# Side-chain replacements in a minibinder against bacterial serine acetyltransferase

The target was bacterial serine acetyltransferase.

Target sequence: MARWMEMLRRDRGTEPAPAGDFVWLLVRRPEFRNLFYHRIGRDKRLGTKALLEIAKLFYRPLESLYIFTEDIGPGCFIQHGFSTGIGARRIGENFWVNQQVSIGYSGVDDCPTIGNNVSIKAGAIVIGDITIGDNAVVGAGAVVTKSVPPNCTVVGVPARVVKRDGADVREELG

Starting binder: MSEEAREAKEYAIKLIKKLASGKEDFKEARKTIGEIILLLAFLESVANGNKEFQEEFKEILEYYS

This is the structural model for those sequences.
Amino acid sequence: MARWMEMLRRDRGTEPAPAGDFVWLLVRRPEFRNLFYHRIGRDKRLGTKALLEIAKLFYRPLESLYIFTEDIGPGCFIQHGFSTGIGARRIGENFWVNQQVSIGYSGVDDCPTIGNNVSIKAGAIVIGDITIGDNAVVGAGAVVTKSVPPNCTVVGVPARVVKRDGADVREELG
Amino acid sequence: MSEEAREAKEYAIKLIKKLASGKEDFKEARKTIGEIILLLAFLESVANGNKEFQEEFKEILEYYS
């Protein structure tokens, strides 16, 4: 949420108006709106389904942003979400993802499990039945097919560890 | 009623009054109707026990505390 509010203040410069800011994000940030439709759409009751279909006539979802992961913790931030697919088994809190990211693929059993405070940068590919540990950073354009330990930054094709616990390293993934 | 639901409901009432004022042209009224529908979807979800998005709204409230 803090990242959404930072973006809002930068672009709008508003006084505190919580419900007005919430509506502004839904109207002006398609990535926030896609996340809203995804979370609310888990409610299969007819009333909610009808309201969501009506809402989509007024404020269309970003068609190139695909959110398949049902279990996403609070604080998910989708920055420039065009052409991003999010297909993890589950995602912890404060997930940060950029454009042109491919997560998951190859079916339900080949989906990554993503921890808390993970950041996945533009153009990254994260596939397979692997774990992305807490506080991990997947660098732009990285191809990750092996588990990433907590507190690591990985880059490259294939991805390798370049930072661990804040220290620069050069290590292979397992 | 949770604080999140109360804030959303009060804002929805404000938008309904804006729509009823007759001061908006067609394009403005269409946008206002869409905003009301989004808020109604949120309120319905909260009423049905969706805690995940209710917590996202709560974080907006706390951001300004």

Every structure and binding outcome here came from computation, not from experiment.

## 1. Tyr11Val, Ile37Leu and Leu40Phe

In the starting binder, Tyr11 on helix 1 lay against target Ala19, Gly20 and Val23. On helix 2, Ile37 touched target Ile54 and Ala55, and Leu40 met target Leu51.

The variant scored far below the starting design, which remained the parent sequence. Leu37 added target Phe58 and Phe40 kept Leu51, but Val11 reached only Ala19. Losing the tyrosine's broad surface may have hurt, although no replacement was isolated.

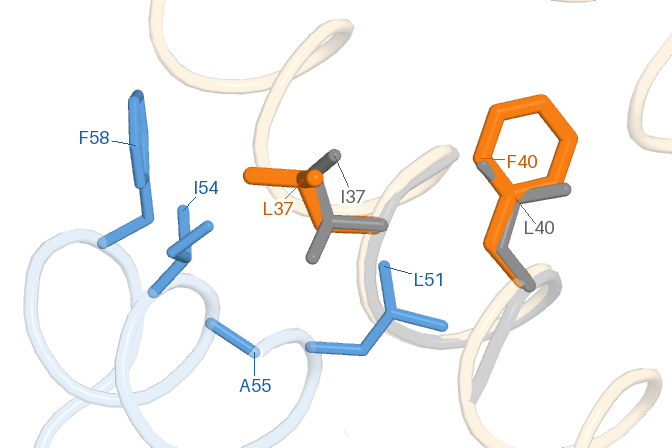
Binder Ile37Leu and Leu40Phe, with old side chains gray and new ones orange, beside target Leu51, Ile54, Ala55 and Phe58 in blue. Dashes in these pictures mark polar contacts in a single prediction; a bond that most other predictions lack is treated as absent in the text.

## 2. Arg30His, Ile37Val and Phe42Tyr

Along binder helix 2, Arg30 touched target Phe58 and hydrogen-bonded to the Leu57 backbone. Ile37 met target Ile54 and Ala55, and Phe42 met target Phe22 and Phe36.

Predicted affinity held about level, and the parent sequence stayed. His30 lost the hydrogen bond, while Val37 and Tyr42 kept their partners. Preserving the hydrophobic contacts was apparently enough.

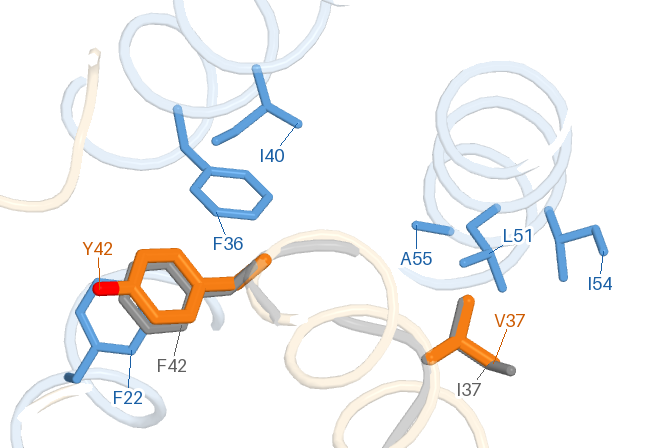
Binder Ile37Val and Phe42Tyr with target Phe22, Phe36, Ile54 and Ala55.

## 3. Tyr64His

Near the end of binder helix 3, Tyr64 rested against target Pro16 and Asp21, hydrogen-bonding to the latter.

The replacement was computed to be favorable and entered the parent sequence. His64 kept the bond to Asp21 and leaned on target Pro18 instead of Pro16. The smaller polar ring may have fitted this target loop better.

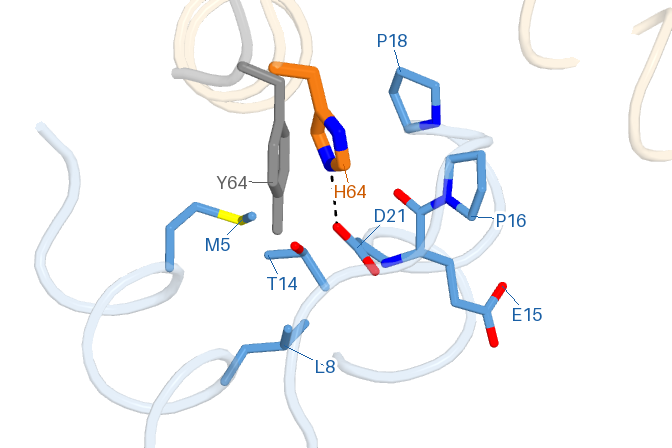
Binder Tyr64His with target Pro16, Pro18 and Asp21.

## 4. Leu38Ala

Leu38, on binder helix 2, sat among target Leu26, Phe36, Tyr37 and Tyr59.

Predicted affinity fell sharply, so leucine stayed. Ala38 only grazed target Leu26, Phe36 and Ala55. A methyl group probably left this largely aromatic pocket underfilled, giving up the benefit of burying nonpolar surface.

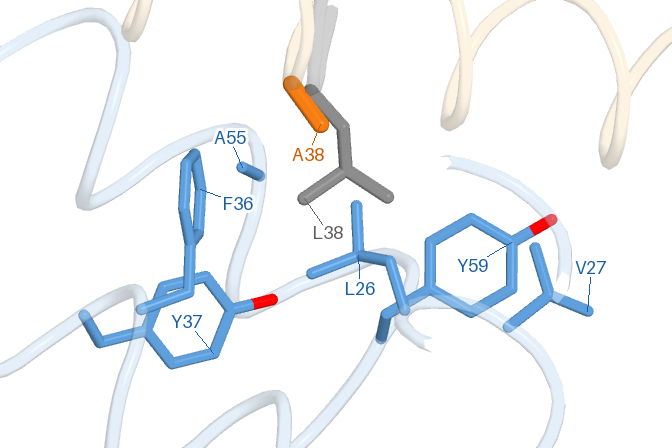
Binder Leu38Ala with target Leu26, Phe36, Tyr37 and Tyr59.

## 5. Glu7Leu

Glu7, on binder helix 1, made only glancing contact with target Pro18 and Ala19.

The variant scored about even with the parent sequence and was not kept. Leu7 merely brushed Ala19, suggesting that the position was too peripheral for added hydrophobicity to pay.

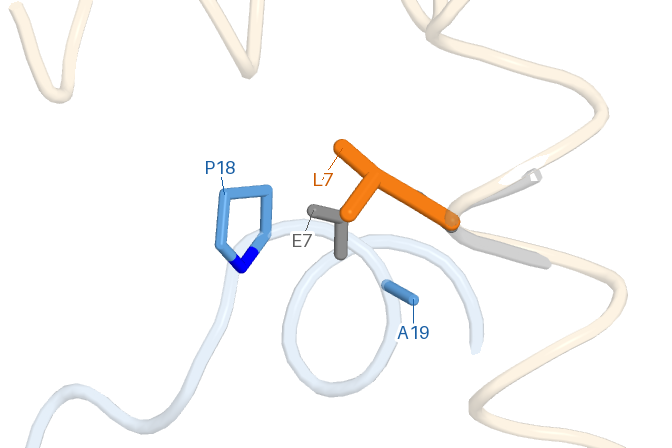
Binder Glu7Leu near target Pro18 and Ala19.

## 6. Lys31Arg, Ala41Glu and Phe57Trp

On binder helix 2, the Lys31 backbone hydrogen-bonded to target Tyr59, and Ala41 lightly touched target Phe36, Ile40, Leu51 and Leu52. On helix 3, Phe57 contacted target Ala19 and Phe22.

This set was computed to be strongly unfavorable and was dropped. Arg31 kept the backbone bond, and Trp57 traded target Phe22 for Pro18. Glu41 pressed against target Phe36, Leu51 and Leu52, hydrogen-bonding to the Leu52 backbone. Burying a carboxylate among nonpolar groups was a plausible cost, though the tryptophan could also have contributed.

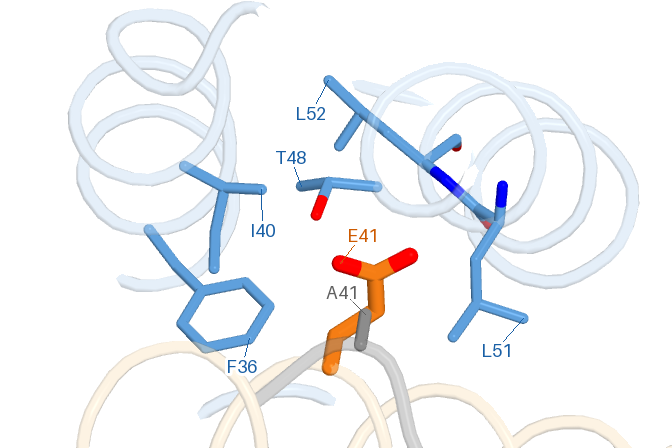
Binder Ala41Glu with target Phe36, Ile40, Leu51 and Leu52.

## 7. Ile37Phe

In the parent sequence, binder Ile37 lay against target Ile54, Ala55 and Phe58.

Predicted affinity hardly moved, and isoleucine stayed. Phe37 kept Ile54 and Ala55 while exchanging target Phe58 for Leu51, probably an even trade of hydrophobic surface.

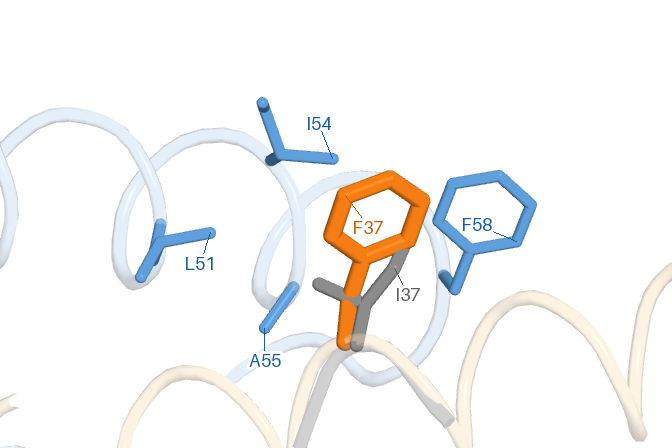
Binder Ile37Phe with target Leu51, Ile54, Ala55 and Phe58.

## 8. Leu39Glu

Leu39, on binder helix 2, rested on target Val23.

The variant scored far below the parent sequence and was discarded. Glu39 still touched Val23, while neighboring binder Leu38 lost target Phe36. Valine offers a charge nothing in return for lost water, so the contact probably survived with unsuitable chemistry.

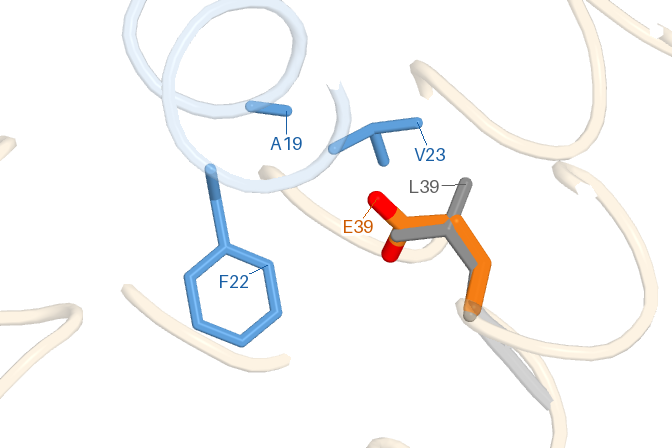
Binder Leu39Glu with target Ala19, Phe22 and Val23.

## 9. Arg30Gln

Binder Arg30 lay against target Phe58 and hydrogen-bonded to the backbone of target Leu57.

The replacement was computed to be roughly neutral and was not adopted. Gln30 lost the bond and only skimmed Phe58, suggesting that these arginine contacts contributed little.

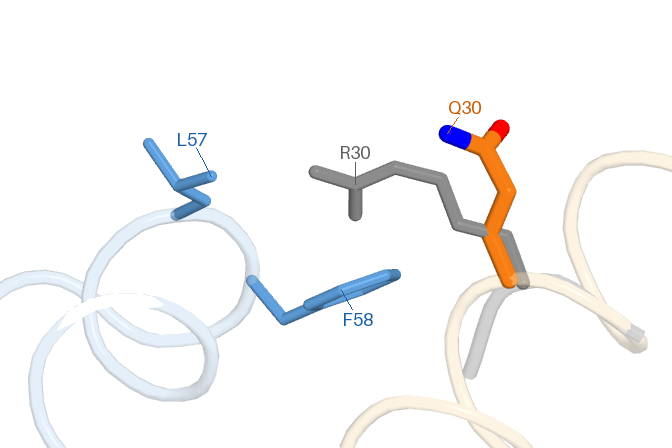
Binder Arg30Gln beside target Leu57 and Phe58.

## 10. Ala8Tyr

Ala8, on binder helix 1, just reached target Ala19.

Predicted affinity fell, and alanine stayed. Tyr8 contacted target Ala19 and Phe22, but binder Phe57 lost Ala19 and binder Phe53 lost target Phe32. The new ring may have competed for surface that helix 3 already covered.

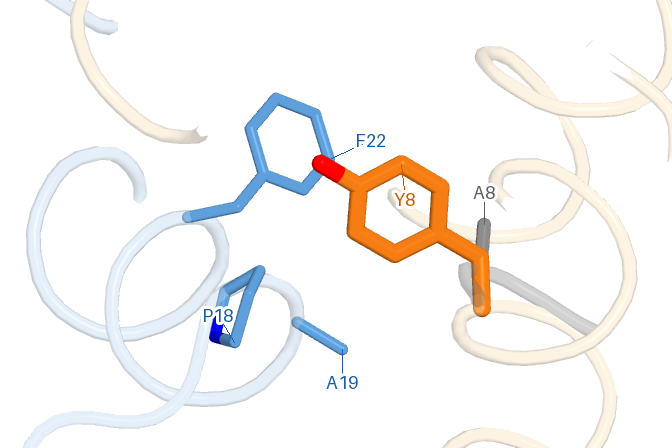
Binder Ala8Tyr with target Pro18, Ala19 and Phe22.

## 11. Leu38Ile, Asn48Ser and Leu61Lys

Binder Leu38 occupied the pocket of target Leu26, Phe36, Tyr37 and Tyr59. Asn48, farther along helix 2, hydrogen-bonded to target Asp43, Arg45 and Thr48. Leu61, on helix 3, touched target Pro18.

Together these scored far below the parent sequence, which stood. Ile38 lost Phe36 and Tyr37, Ser48 bonded only to Asp43, and Lys61 still met Pro18. Poorer pocket filling by beta-branched isoleucine, serine's shorter reach, or both could have been responsible.

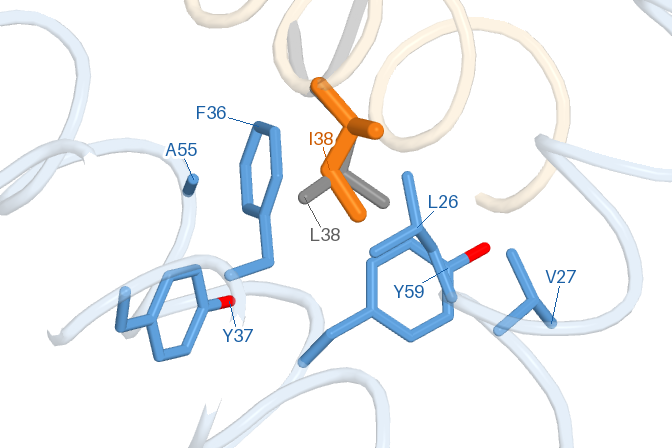
Binder Leu38Ile with target Leu26, Phe36, Tyr37 and Tyr59.

## 12. Glu44Ala, Phe53Val and Glu56Asp

Glu44, on binder helix 2, touched target Thr48 and Leu51. On helix 3, Phe53 contacted target Phe22, Phe32, Leu35, Phe36, Arg39 and Ile40. Binder Glu56 formed a salt bridge with target Arg39, touched Pro74 and hydrogen-bonded to the Gly75 backbone.

Predicted affinity rose, and all three replacements joined the parent sequence. Ala44 made only light contact, Val53 retained Phe36, Arg39 and Ile40, and Asp56 kept the salt bridge while lying against target Met1 and Arg39. Binder Glu52 also settled against Arg39, and binder Glu55 picked up Pro74. Smaller side chains may have let the helices seat better, but the contacts did not clearly explain the gain or single out a replacement.

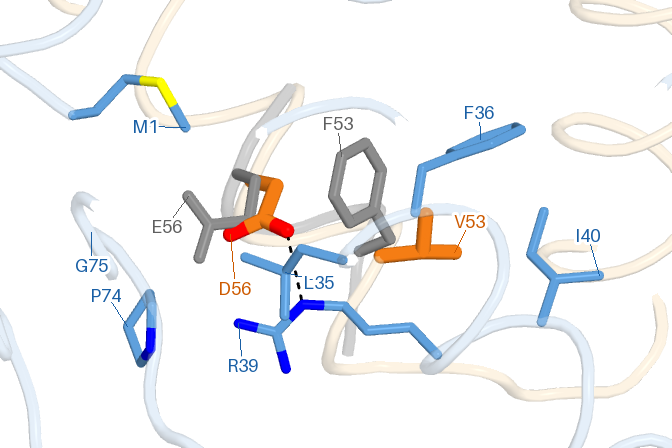
Binder Phe53Val and Glu56Asp with target Met1, Phe36, Arg39 and Ile40.

## 13. Arg30Asp, Asp56Asn and Glu59Gly

Binder Arg30 touched target Phe58, while Asp56 met target Met1 and paired with Arg39. Glu59, also on helix 3, contacted target Met1 and Pro74 and hydrogen-bonded to the Gly75 backbone.

The combination was computed to be highly unfavorable and was set aside. Asn56 kept only Met1, Gly59 scarcely reached it, and Asp30 only brushed Phe58. The lost salt bridge, the lost backbone bond and glycine's tendency to destabilize helices were all plausible causes.

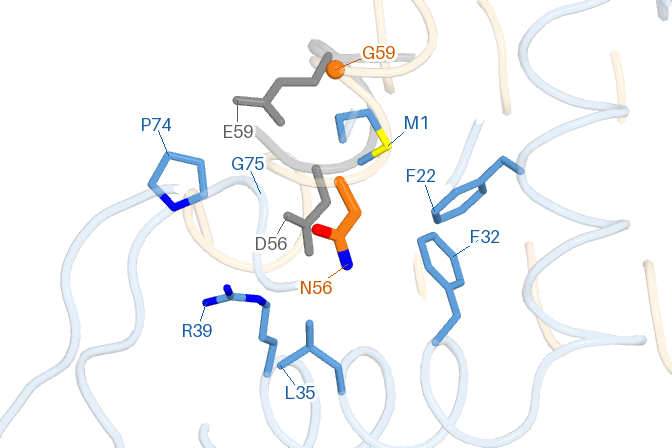
Binder Asp56Asn and Glu59Gly with target Met1, Arg39, Pro74 and Gly75.

## 14. Glu52Asp

Glu52, early in binder helix 3, lay against target Arg39.

Predicted affinity was essentially unchanged, so glutamate stayed. Asp52 kept that contact and added salt bridges to target Arg39 and Arg42. The cost of stripping water from the charges may have offset their attraction.

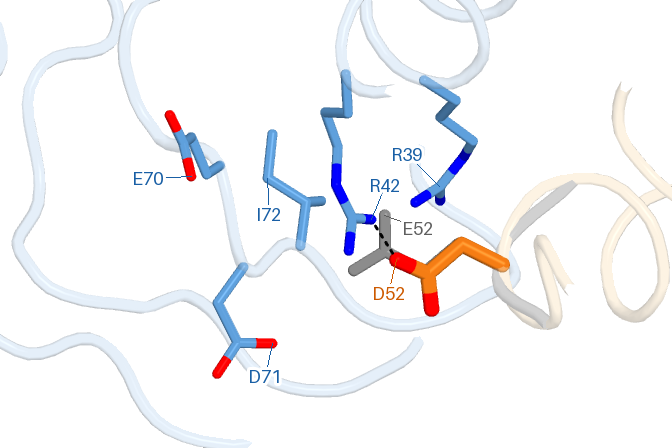
Binder Glu52Asp with target Arg39 and Arg42.

## 15. Ile37Val, Leu40Ala and Leu61Lys

Binder Ile37 contacted target Ile54 and Ala55, Leu40 met target Leu51, and Leu61 met target Pro18.

This variant scored on a par with the parent sequence and was not carried forward. Each new residue kept those partners, suggesting tolerant positions. That also made Leu61Lys a less likely cause of the drop in variant 11.

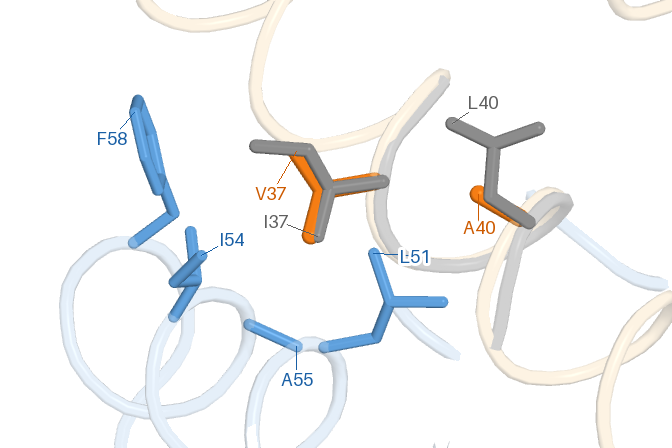
Binder Ile37Val and Leu40Ala with target Leu51, Ile54 and Ala55.

## 16. Arg30Gln

The replacement from variant 9 was repeated in the updated parent sequence, where binder Arg30 touched only target Phe58.

Again predicted affinity stayed about the same, and arginine was retained. Gln30 also rested on Phe58, so this contact did not appear to need a positive charge.

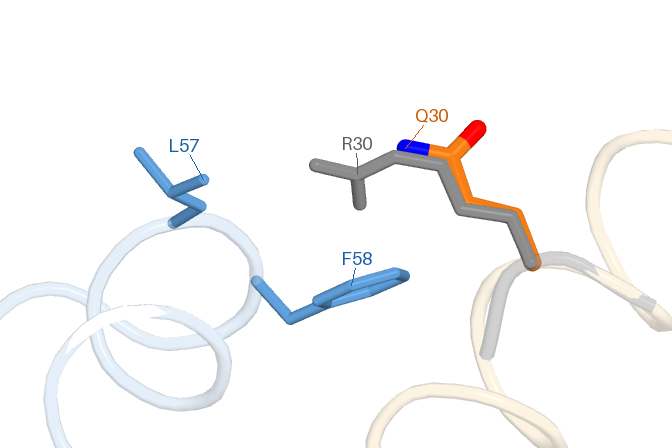
Binder Arg30Gln with target Leu57 and Phe58.

## What the predictions favored

Variant 12 was the best design. Carrying Glu44Ala, Phe53Val, Glu56Asp and Tyr64His, it scored far above the start and had a confidently predicted interface.

Final binder: MSEEAREAKEYAIKLIKKLASGKEDFKEARKTIGEIILLLAFLASVANGNKEVQEDFKEILEYHS

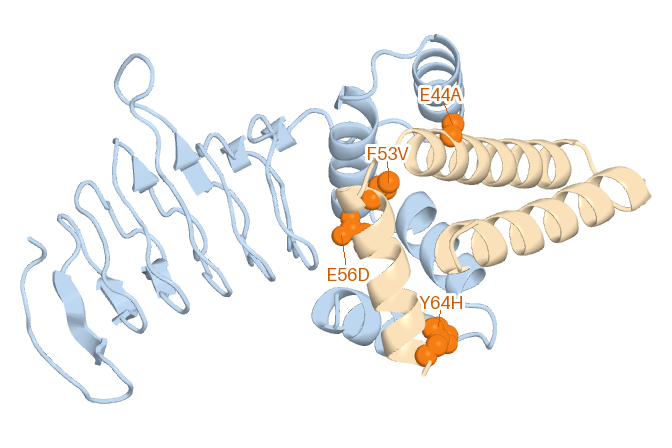
The final complex, with the target pale blue, the binder pale orange and side chains that differ from the start as orange spheres.

The predictions favored a hydrophobic center on binder helix 2. The clearest evidence was for Leu38, filling the pocket of target Leu26, Phe36, Tyr37 and Tyr59, and for nonpolar Leu39 against target Val23. Binder Phe42, Phe57 and Ile60 covered target Phe22, though none was tested alone.

On binder helix 3, histidine was preferred to tyrosine at position 64, beside target Asp21. Smaller residues at binder positions 44, 53 and 56 were favored as a set, with an acid still facing target Arg39. Combined replacements gave more tentative support for keeping the binder's aromatic Tyr11, small Ala41, and hydrogen-bonding Asn48 and Glu59. Binder positions 7, 30, 37, 40, 52 and 61 tolerated some replacements without gain.

The changes to avoid in the binder were shrinking Leu38, placing an acid at 39 and adding a bulky ring at 8. Less certainly, the predictions also disfavored isoleucine at 38, an acid at 41, loss of charge at 56 and glycine at 59.